Scientist: The site on this Acinetobacter AlpA family phage regulatory protein mixes helix and loop, with many polar and charged groups and little hydrophobic surface. How does an antibody compete with water for a surface like that?

The target sequence is MQKLRLTKNEVCHILSIKADKLAKLIQTDVSFPRPIKDGIARQAPVYFDRQDVESWWSNKKASNDPNAVLSA

The starting antibody Fv is VH: EVQLVQSGAEVKKPGASVKVSCKASGYTFTNYGMHWVRQAPGQGLEWIGYILPRNGRTTYRRKFQGRVTMTADTSTSTVYMELSSLRSEDTAVYYCARDNGDSISFAYWGQGTLVTVSS VL: DVQVTQSPSSLSASVGDRVTITCRSSQSLEDEFDKIFVSWYLHKPGKAPQLLIYENSKRASGVPDRFSGSGSGTDFTLTISSLQPEDFATYYCQQVWDQLTTFGQGTKVEIK

Colleague: It has to replace the hydrogen bonds it buries and fit closely around the rest. Every structure and binding outcome here is computed, not measured. Numbering is sequential along each chain.

Scientist: The first step pairs heavy-chain S to D at position 103 with light-chain D to E at position 98. Is that worth pursuing for binding?

Colleague: Yes, it is predicted to bind better, and it becomes the working design. In CDR-H3, S103 only grazes target K24 and T28, whereas D103 bonds to T28 backbone to backbone, as heavy-chain I104 gains a hydrogen bond there and D102 loses one. In CDR-L3, E98 keeps the backbone bond to target Q27 but drops the salt bridge to R34. The heavy-chain loop may sit better, though neither mutation is isolated.

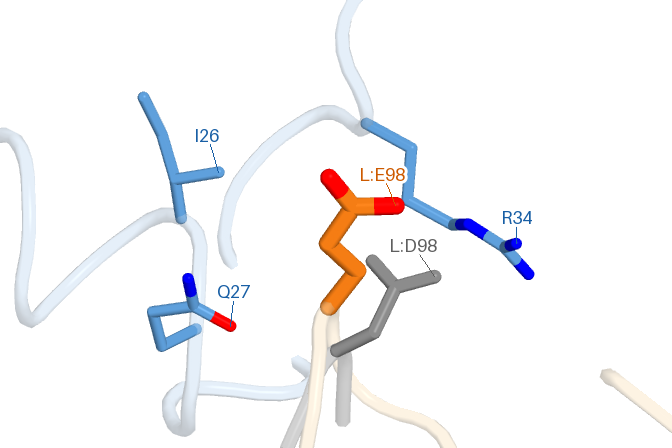
Light-chain D to E at position 98 near target I26, Q27 and R34, with the old side chain gray, the new one orange and target residues blue. Here and below, any dashes link polar atoms that lie close in one sampled model; the text follows the consensus of the predictions, so the two can differ.

Scientist: Suppose heavy-chain R to K at position 57 and N to Q at position 100 were present. Would this become a poorer binder?

Colleague: No, a better one by prediction, so both carry forward. In CDR-H2, R57 hydrogen-bonds to the target backbone at V30, S31 and F32, while K57 reaches only V30. Position 100, in CDR-H3, has no lasting contact either way. The contacts don't explain the gain.

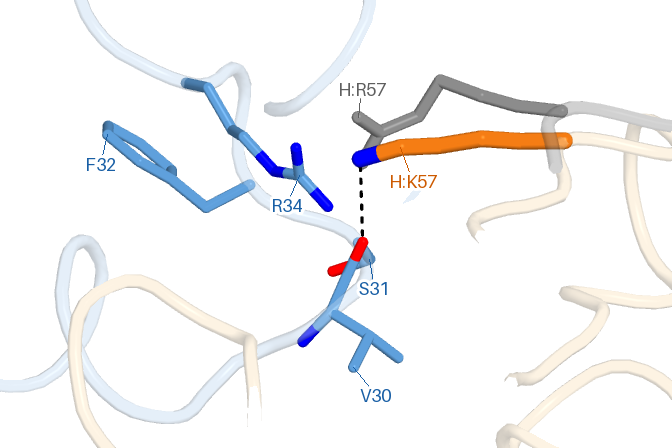
Heavy-chain R to K at position 57, with target V30, S31, F32 and R34.

Scientist: Would heavy-chain L to I at position 52, with light-chain W to Y at position 97, make a stronger or a weaker candidate?

Colleague: Weaker, the prediction suggests, so neither is kept. In CDR-H2, I52 adds target V30 to leucine's contact with S31. In CDR-L3, Y97 rests against target Q27 as tryptophan does. The smaller ring may cover it less well, but no lost contact accounts for the result.

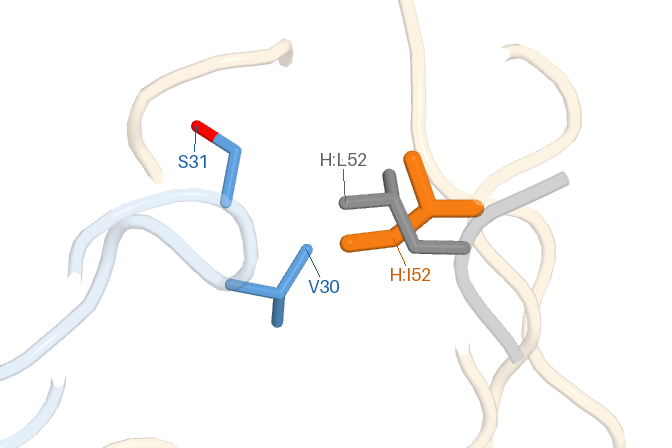
Heavy-chain L to I at position 52, beside target V30 and S31.

Scientist: Is heavy-chain G to N at position 26, with G to I at position 101, worth pursuing?

Colleague: No, predicted binding is far worse, and both are dropped. G26 in CDR-H1 just brushes target S71, and G101 in CDR-H3 brushes target D29. The variant cannot be placed reliably. Glycine permits tight turns and close approaches, which either loop may need.

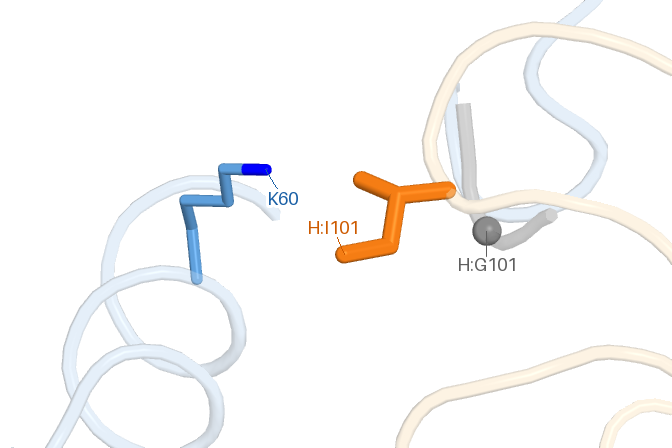
Heavy-chain G to I at position 101, laid onto the earlier design's pose near target K60.

Scientist: Suppose we had heavy-chain R to K at position 54 and light-chain E to D at position 98. Would binding be poorer?

Colleague: Yes, it is computed to be poorer, so the working design stands. R54 in CDR-H2 lies against target N59 and S63; K54 loses S63 but hydrogen-bonds to the N59 backbone. Light-chain D98 regains its salt bridge to target R34, and heavy-chain D102 gains one to target K21. The pose also shifts, so those bridges may come at a cost in overall fit.

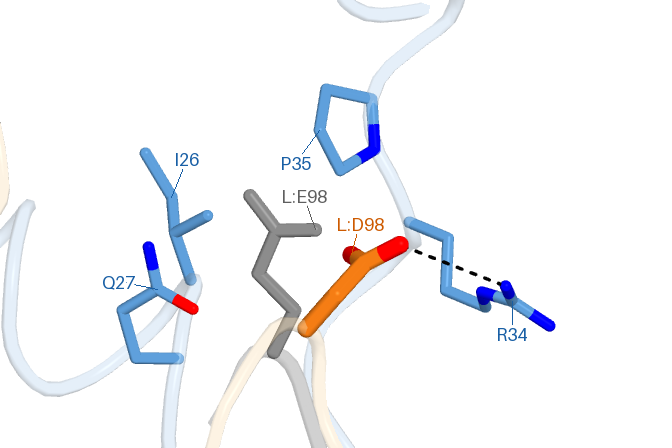
Light-chain E to D at position 98, with target I26, Q27, R34 and P35.

Scientist: Is the candidate stronger or weaker with heavy-chain G to T at position 26 and light-chain V to H at position 96?

Colleague: Far weaker, as modelled, and it is set aside. V96 in CDR-L3 sits against target T28, where a larger, polar histidine might not fit. But no trustworthy pose emerges, and heavy-chain G26 is again replaced, so either mutation could be responsible.

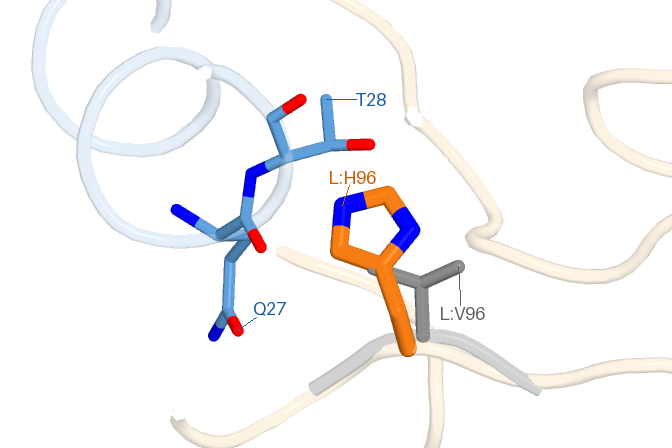
Light-chain V to H at position 96, laid onto the earlier design's pose beside target Q27 and T28.

Scientist: Are light-chain D to S at position 31 and F to H at position 33 worth pursuing?

Colleague: No, they are predicted to worsen binding and are left out. Both lie in CDR-L1. S31 meets target Q27 more fully than aspartate does, but H33 covers only target A19 and D20, where phenylalanine also reaches A23. That alanine-bearing helix face plausibly prefers a nonpolar ring.

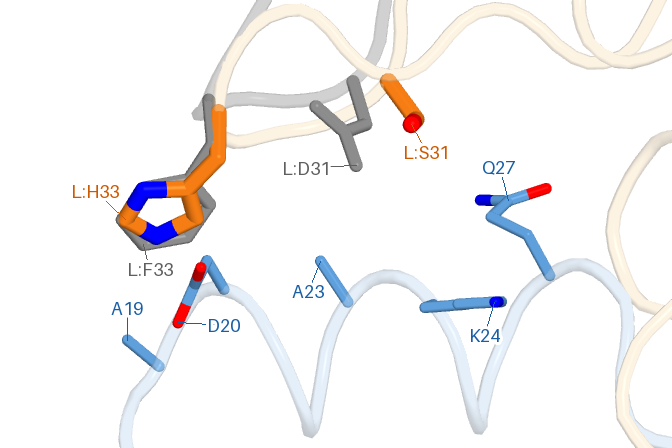
Light-chain F to H at position 33 and D to S at position 31, with target A19, D20, A23 and Q27.

Scientist: Suppose heavy-chain K to R at position 57 came with light-chain E to D at position 98. A poorer binder?

Colleague: Yes, a poorer one is expected, so neither reversal stays. Heavy-chain R57 here bonds only to the target V30 backbone, just as lysine does. Light-chain D98 keeps its bond to target Q27 and adds the R34 salt bridge. These contacts leave the decline unexplained.

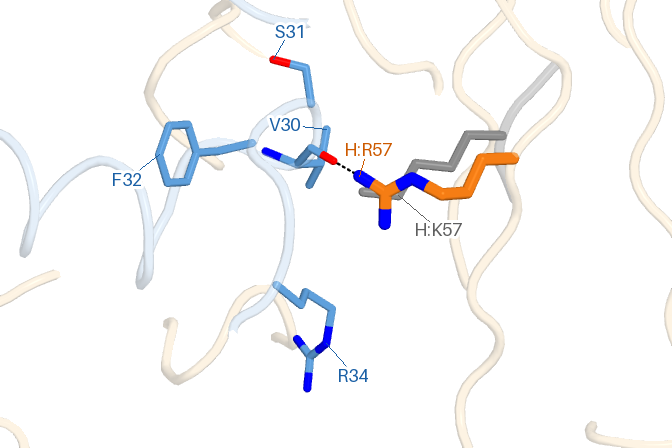
Heavy-chain K to R at position 57, near target V30, S31, F32 and R34.

Scientist: Would heavy-chain D to S at position 103, with light-chain E to D at position 98, be stronger or weaker?

Colleague: Weaker, by prediction, and the working design is unchanged. Heavy-chain S103 touches target T28 but lacks the backbone-to-backbone bond, while light-chain D98 again pairs with target R34. This undoes the first step and supports that pair without separating its members.

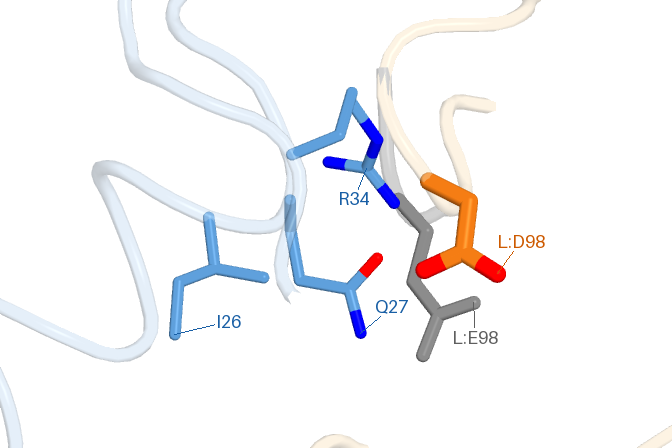
Light-chain E to D at position 98, beside target I26, Q27 and R34.

Scientist: Is heavy-chain I to N at position 104, with light-chain F to S at position 37, worth pursuing?

Colleague: No, it is modelled to bind far worse and is discarded. I104 in CDR-H3 covers target T28 and V30 and bonds to T28 through its backbone. F37 in CDR-L1 covers target K24, Q27 and T28. The variant has no dependable pose, probably because polar replacements strip away the nonpolar cover around T28.

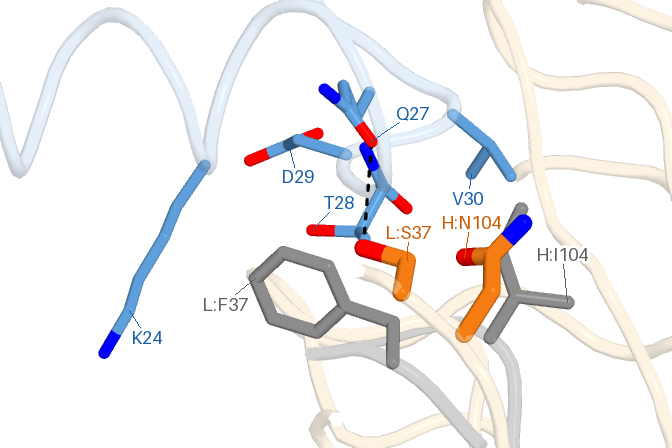
Heavy-chain I to N at position 104 and light-chain F to S at position 37, with target K24, Q27, T28 and V30.

Scientist: Suppose heavy-chain T to M at position 28 and light-chain E to L at position 32 were present. Would binding suffer?

Colleague: Yes, according to the prediction, so both are dropped. In CDR-H1, methionine settles against target A68, V69 and L70, a stretch threonine hardly reaches. In CDR-L1, leucine loses glutamate's salt bridge to target K8 and finds no stable partner. Extra contact with the target's tail apparently fails to repay that loss.

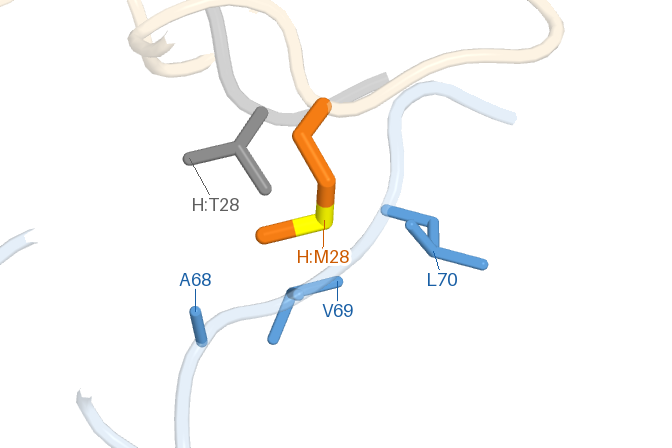
Heavy-chain T to M at position 28, with target A68, V69 and L70.

Scientist: Stronger or weaker with heavy-chain Y to G at position 27 and light-chain V to L at position 96?

Colleague: Weaker, as computed, and neither is retained. Light-chain L96 reaches target Q27 as well as T28, while G27 in CDR-H1 loses tyrosine's faint contact with target L70 and S71. Heavy-chain N31 also lets go of target S63, so the tyrosine may help support its own loop.

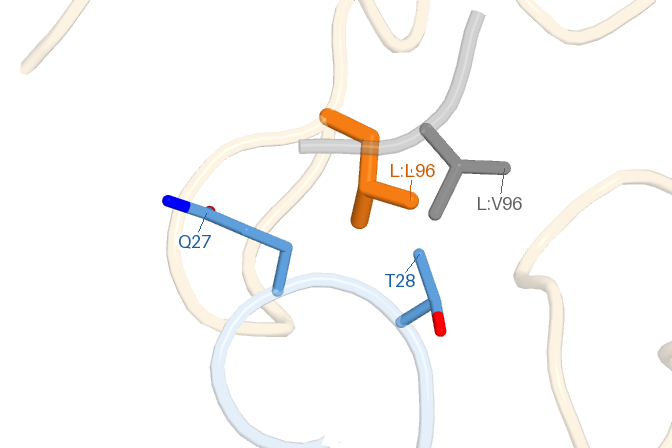
Light-chain V to L at position 96, beside target Q27 and T28.

Scientist: Are heavy-chain N to Y at position 31 and D to S at position 102 worth pursuing?

Colleague: No, predicted binding is worse, so the working design stays. In CDR-H1, Y31 still touches target S63, but the hydrogen bond moves from that residue's backbone to A62's. In CDR-H3, serine gives up aspartate's salt bridge to target K24. That lost charge pairing is a plausible cause.

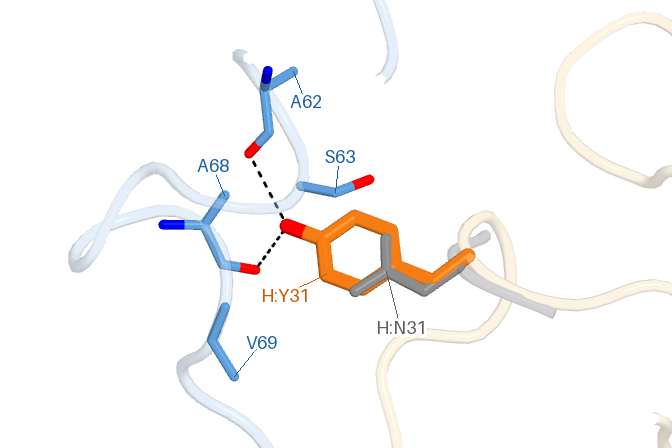
Heavy-chain N to Y at position 31, with target A62, S63, A68 and V69.

Scientist: Suppose we had heavy-chain D to L at position 103 and light-chain F to W at position 37. Would it be a poorer binder?

Colleague: Yes, a far poorer one by prediction, and both are rejected. The original residues both meet target T28, heavy-chain D103 through its backbone and light-chain F37 by packing. The variant's placement is uncertain, so I can only infer that tryptophan crowds this spot or leucine unsettles CDR-H3.

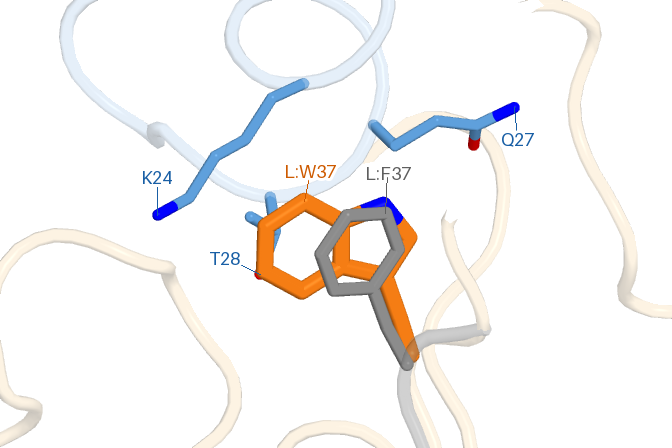
Light-chain F to W at position 37, laid onto the earlier design's pose near target K24, Q27 and T28.

Scientist: Would heavy-chain D to E at position 99 and D to S at position 103 give a stronger or a weaker candidate?

Colleague: Weaker, the modelling suggests, so neither carries forward. Within CDR-H3, the longer E99 reaches target V30 more fully, but positions 103 and 104 lose their backbone-to-backbone bonds with target T28. Heavy-chain D102 gains a bond there, so the loop seems to sit differently.

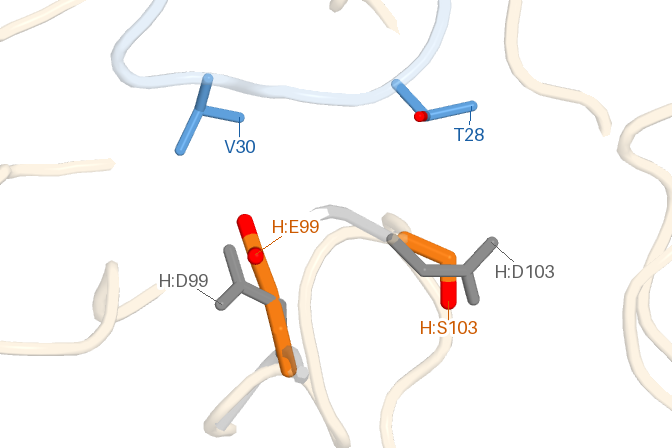
Heavy-chain D to S at position 103 and D to E at position 99, with target T28 and V30.

Scientist: Is heavy-chain L to F at position 52, with light-chain F to Y at position 37, worth pursuing?

Colleague: Yes, it is predicted to bind better and becomes the working design. Heavy-chain F52 covers target V30 as well as S31. Light-chain Y37 keeps target Q27 and T28 but leaves K24, against which heavy-chain D102 now rests. Heavy-chain N31 loses target S63. Isoleucine at 52 also reaches V30 in a weaker variant, so that contact alone is not the explanation; the flat ring or tyrosine's added hydroxyl may matter.

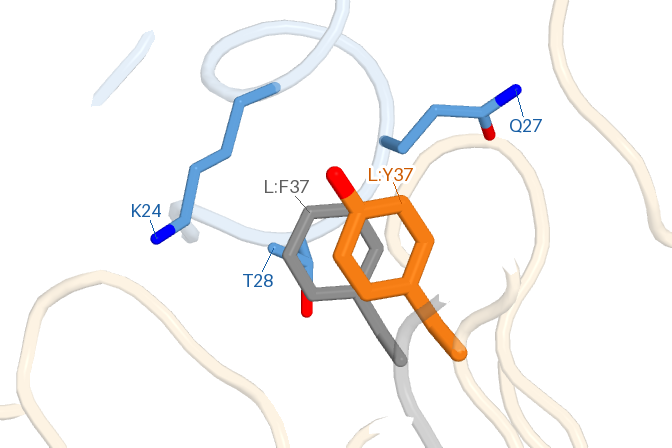
Light-chain F to Y at position 37, beside target K24, Q27 and T28.

Scientist: Suppose heavy-chain D to I at position 102 and light-chain L to T at position 100 were present. Would binding be poorer?

Colleague: Yes, it is expected to be, so both are left out. Heavy-chain I102 cannot form the salt bridge to target K24. In CDR-L3, the shorter threonine scarcely reaches target R34, which leucine lies against, and heavy-chain T59 loses R34 too. Either loss could contribute.

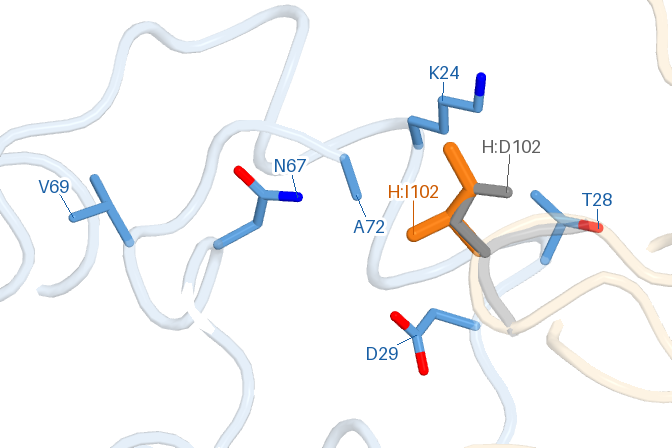
Heavy-chain D to I at position 102, with target residues including K24, T28 and D29.

Scientist: Would light-chain W to Y at position 97 and E to N at position 98 be stronger or weaker?

Colleague: Weaker, by prediction, and neither is kept. Y97 still meets target Q27, and N98 retains the backbone bonds to target Q27 and R34. But the neutral amide loses the salt bridge that E98 makes to target K37 in this working design. That may matter, although Y97 also appears in an earlier weaker variant.

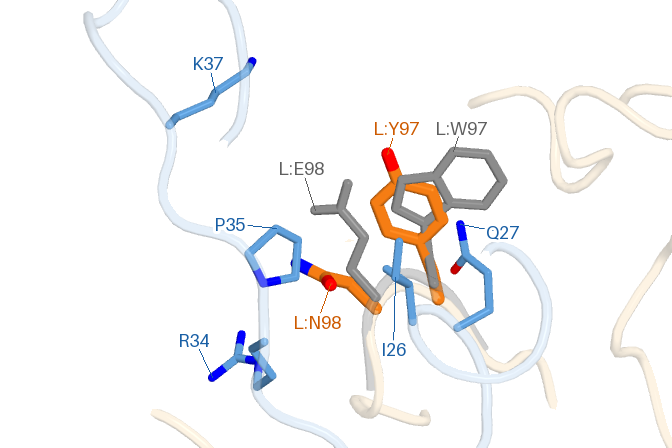
Light-chain E to N at position 98 and W to Y at position 97, with target Q27, R34 and K37.

Scientist: Which design comes out best overall?

Colleague: The one with heavy-chain F52, K57, Q100 and D103 and light-chain Y37 and E98. It is predicted to bind far better than the start, with a confidently modelled interface.

Its sequence is VH: EVQLVQSGAEVKKPGASVKVSCKASGYTFTNYGMHWVRQAPGQGLEWIGYIFPRNGKTTYRRKFQGRVTMTADTSTSTVYMELSSLRSEDTAVYYCARDQGDDISFAYWGQGTLVTVSS VL: DVQVTQSPSSLSASVGDRVTITCRSSQSLEDEFDKIYVSWYLHKPGKAPQLLIYENSKRASGVPDRFSGSGSGTDFTLTISSLQPEDFATYYCQQVWEQLTTFGQGTKVEIK

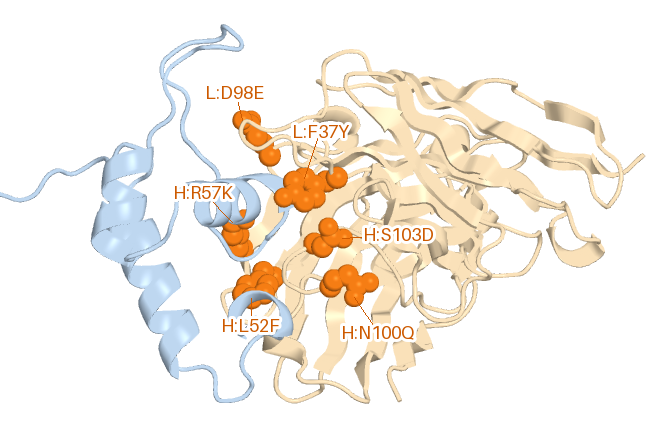
The whole final complex, with the target pale blue, the binder pale orange and side chains that differ from the start as orange spheres.

Scientist: So what does this target want from a binder?

Colleague: The predictions favor backbone hydrogen bonds around target Q27 to V30, sheltered by nonpolar side chains. Heavy-chain D103 and I104 bond to target T28, light-chain E98 and Q99 to Q27, and heavy-chain K57 to the V30 backbone. Cover comes from aromatics at heavy-chain 50 and 52 and light-chain 33, 37 and 97, with aliphatic residues at heavy-chain 104 and light-chain 96 and 100. Acids meet the target's lysines: heavy-chain D102 and light-chain E55 at K24, light-chain E32 at K8, and light-chain E98 at K37.

They disfavor variants that replace heavy-chain glycines 26 and 101, remove the acids facing those lysines, or put small polar or oversized side chains around target T28. Restoring the salt bridge to target R34 never accompanies an improvement. Because the mutations come in pairs, each single-position preference remains an inference.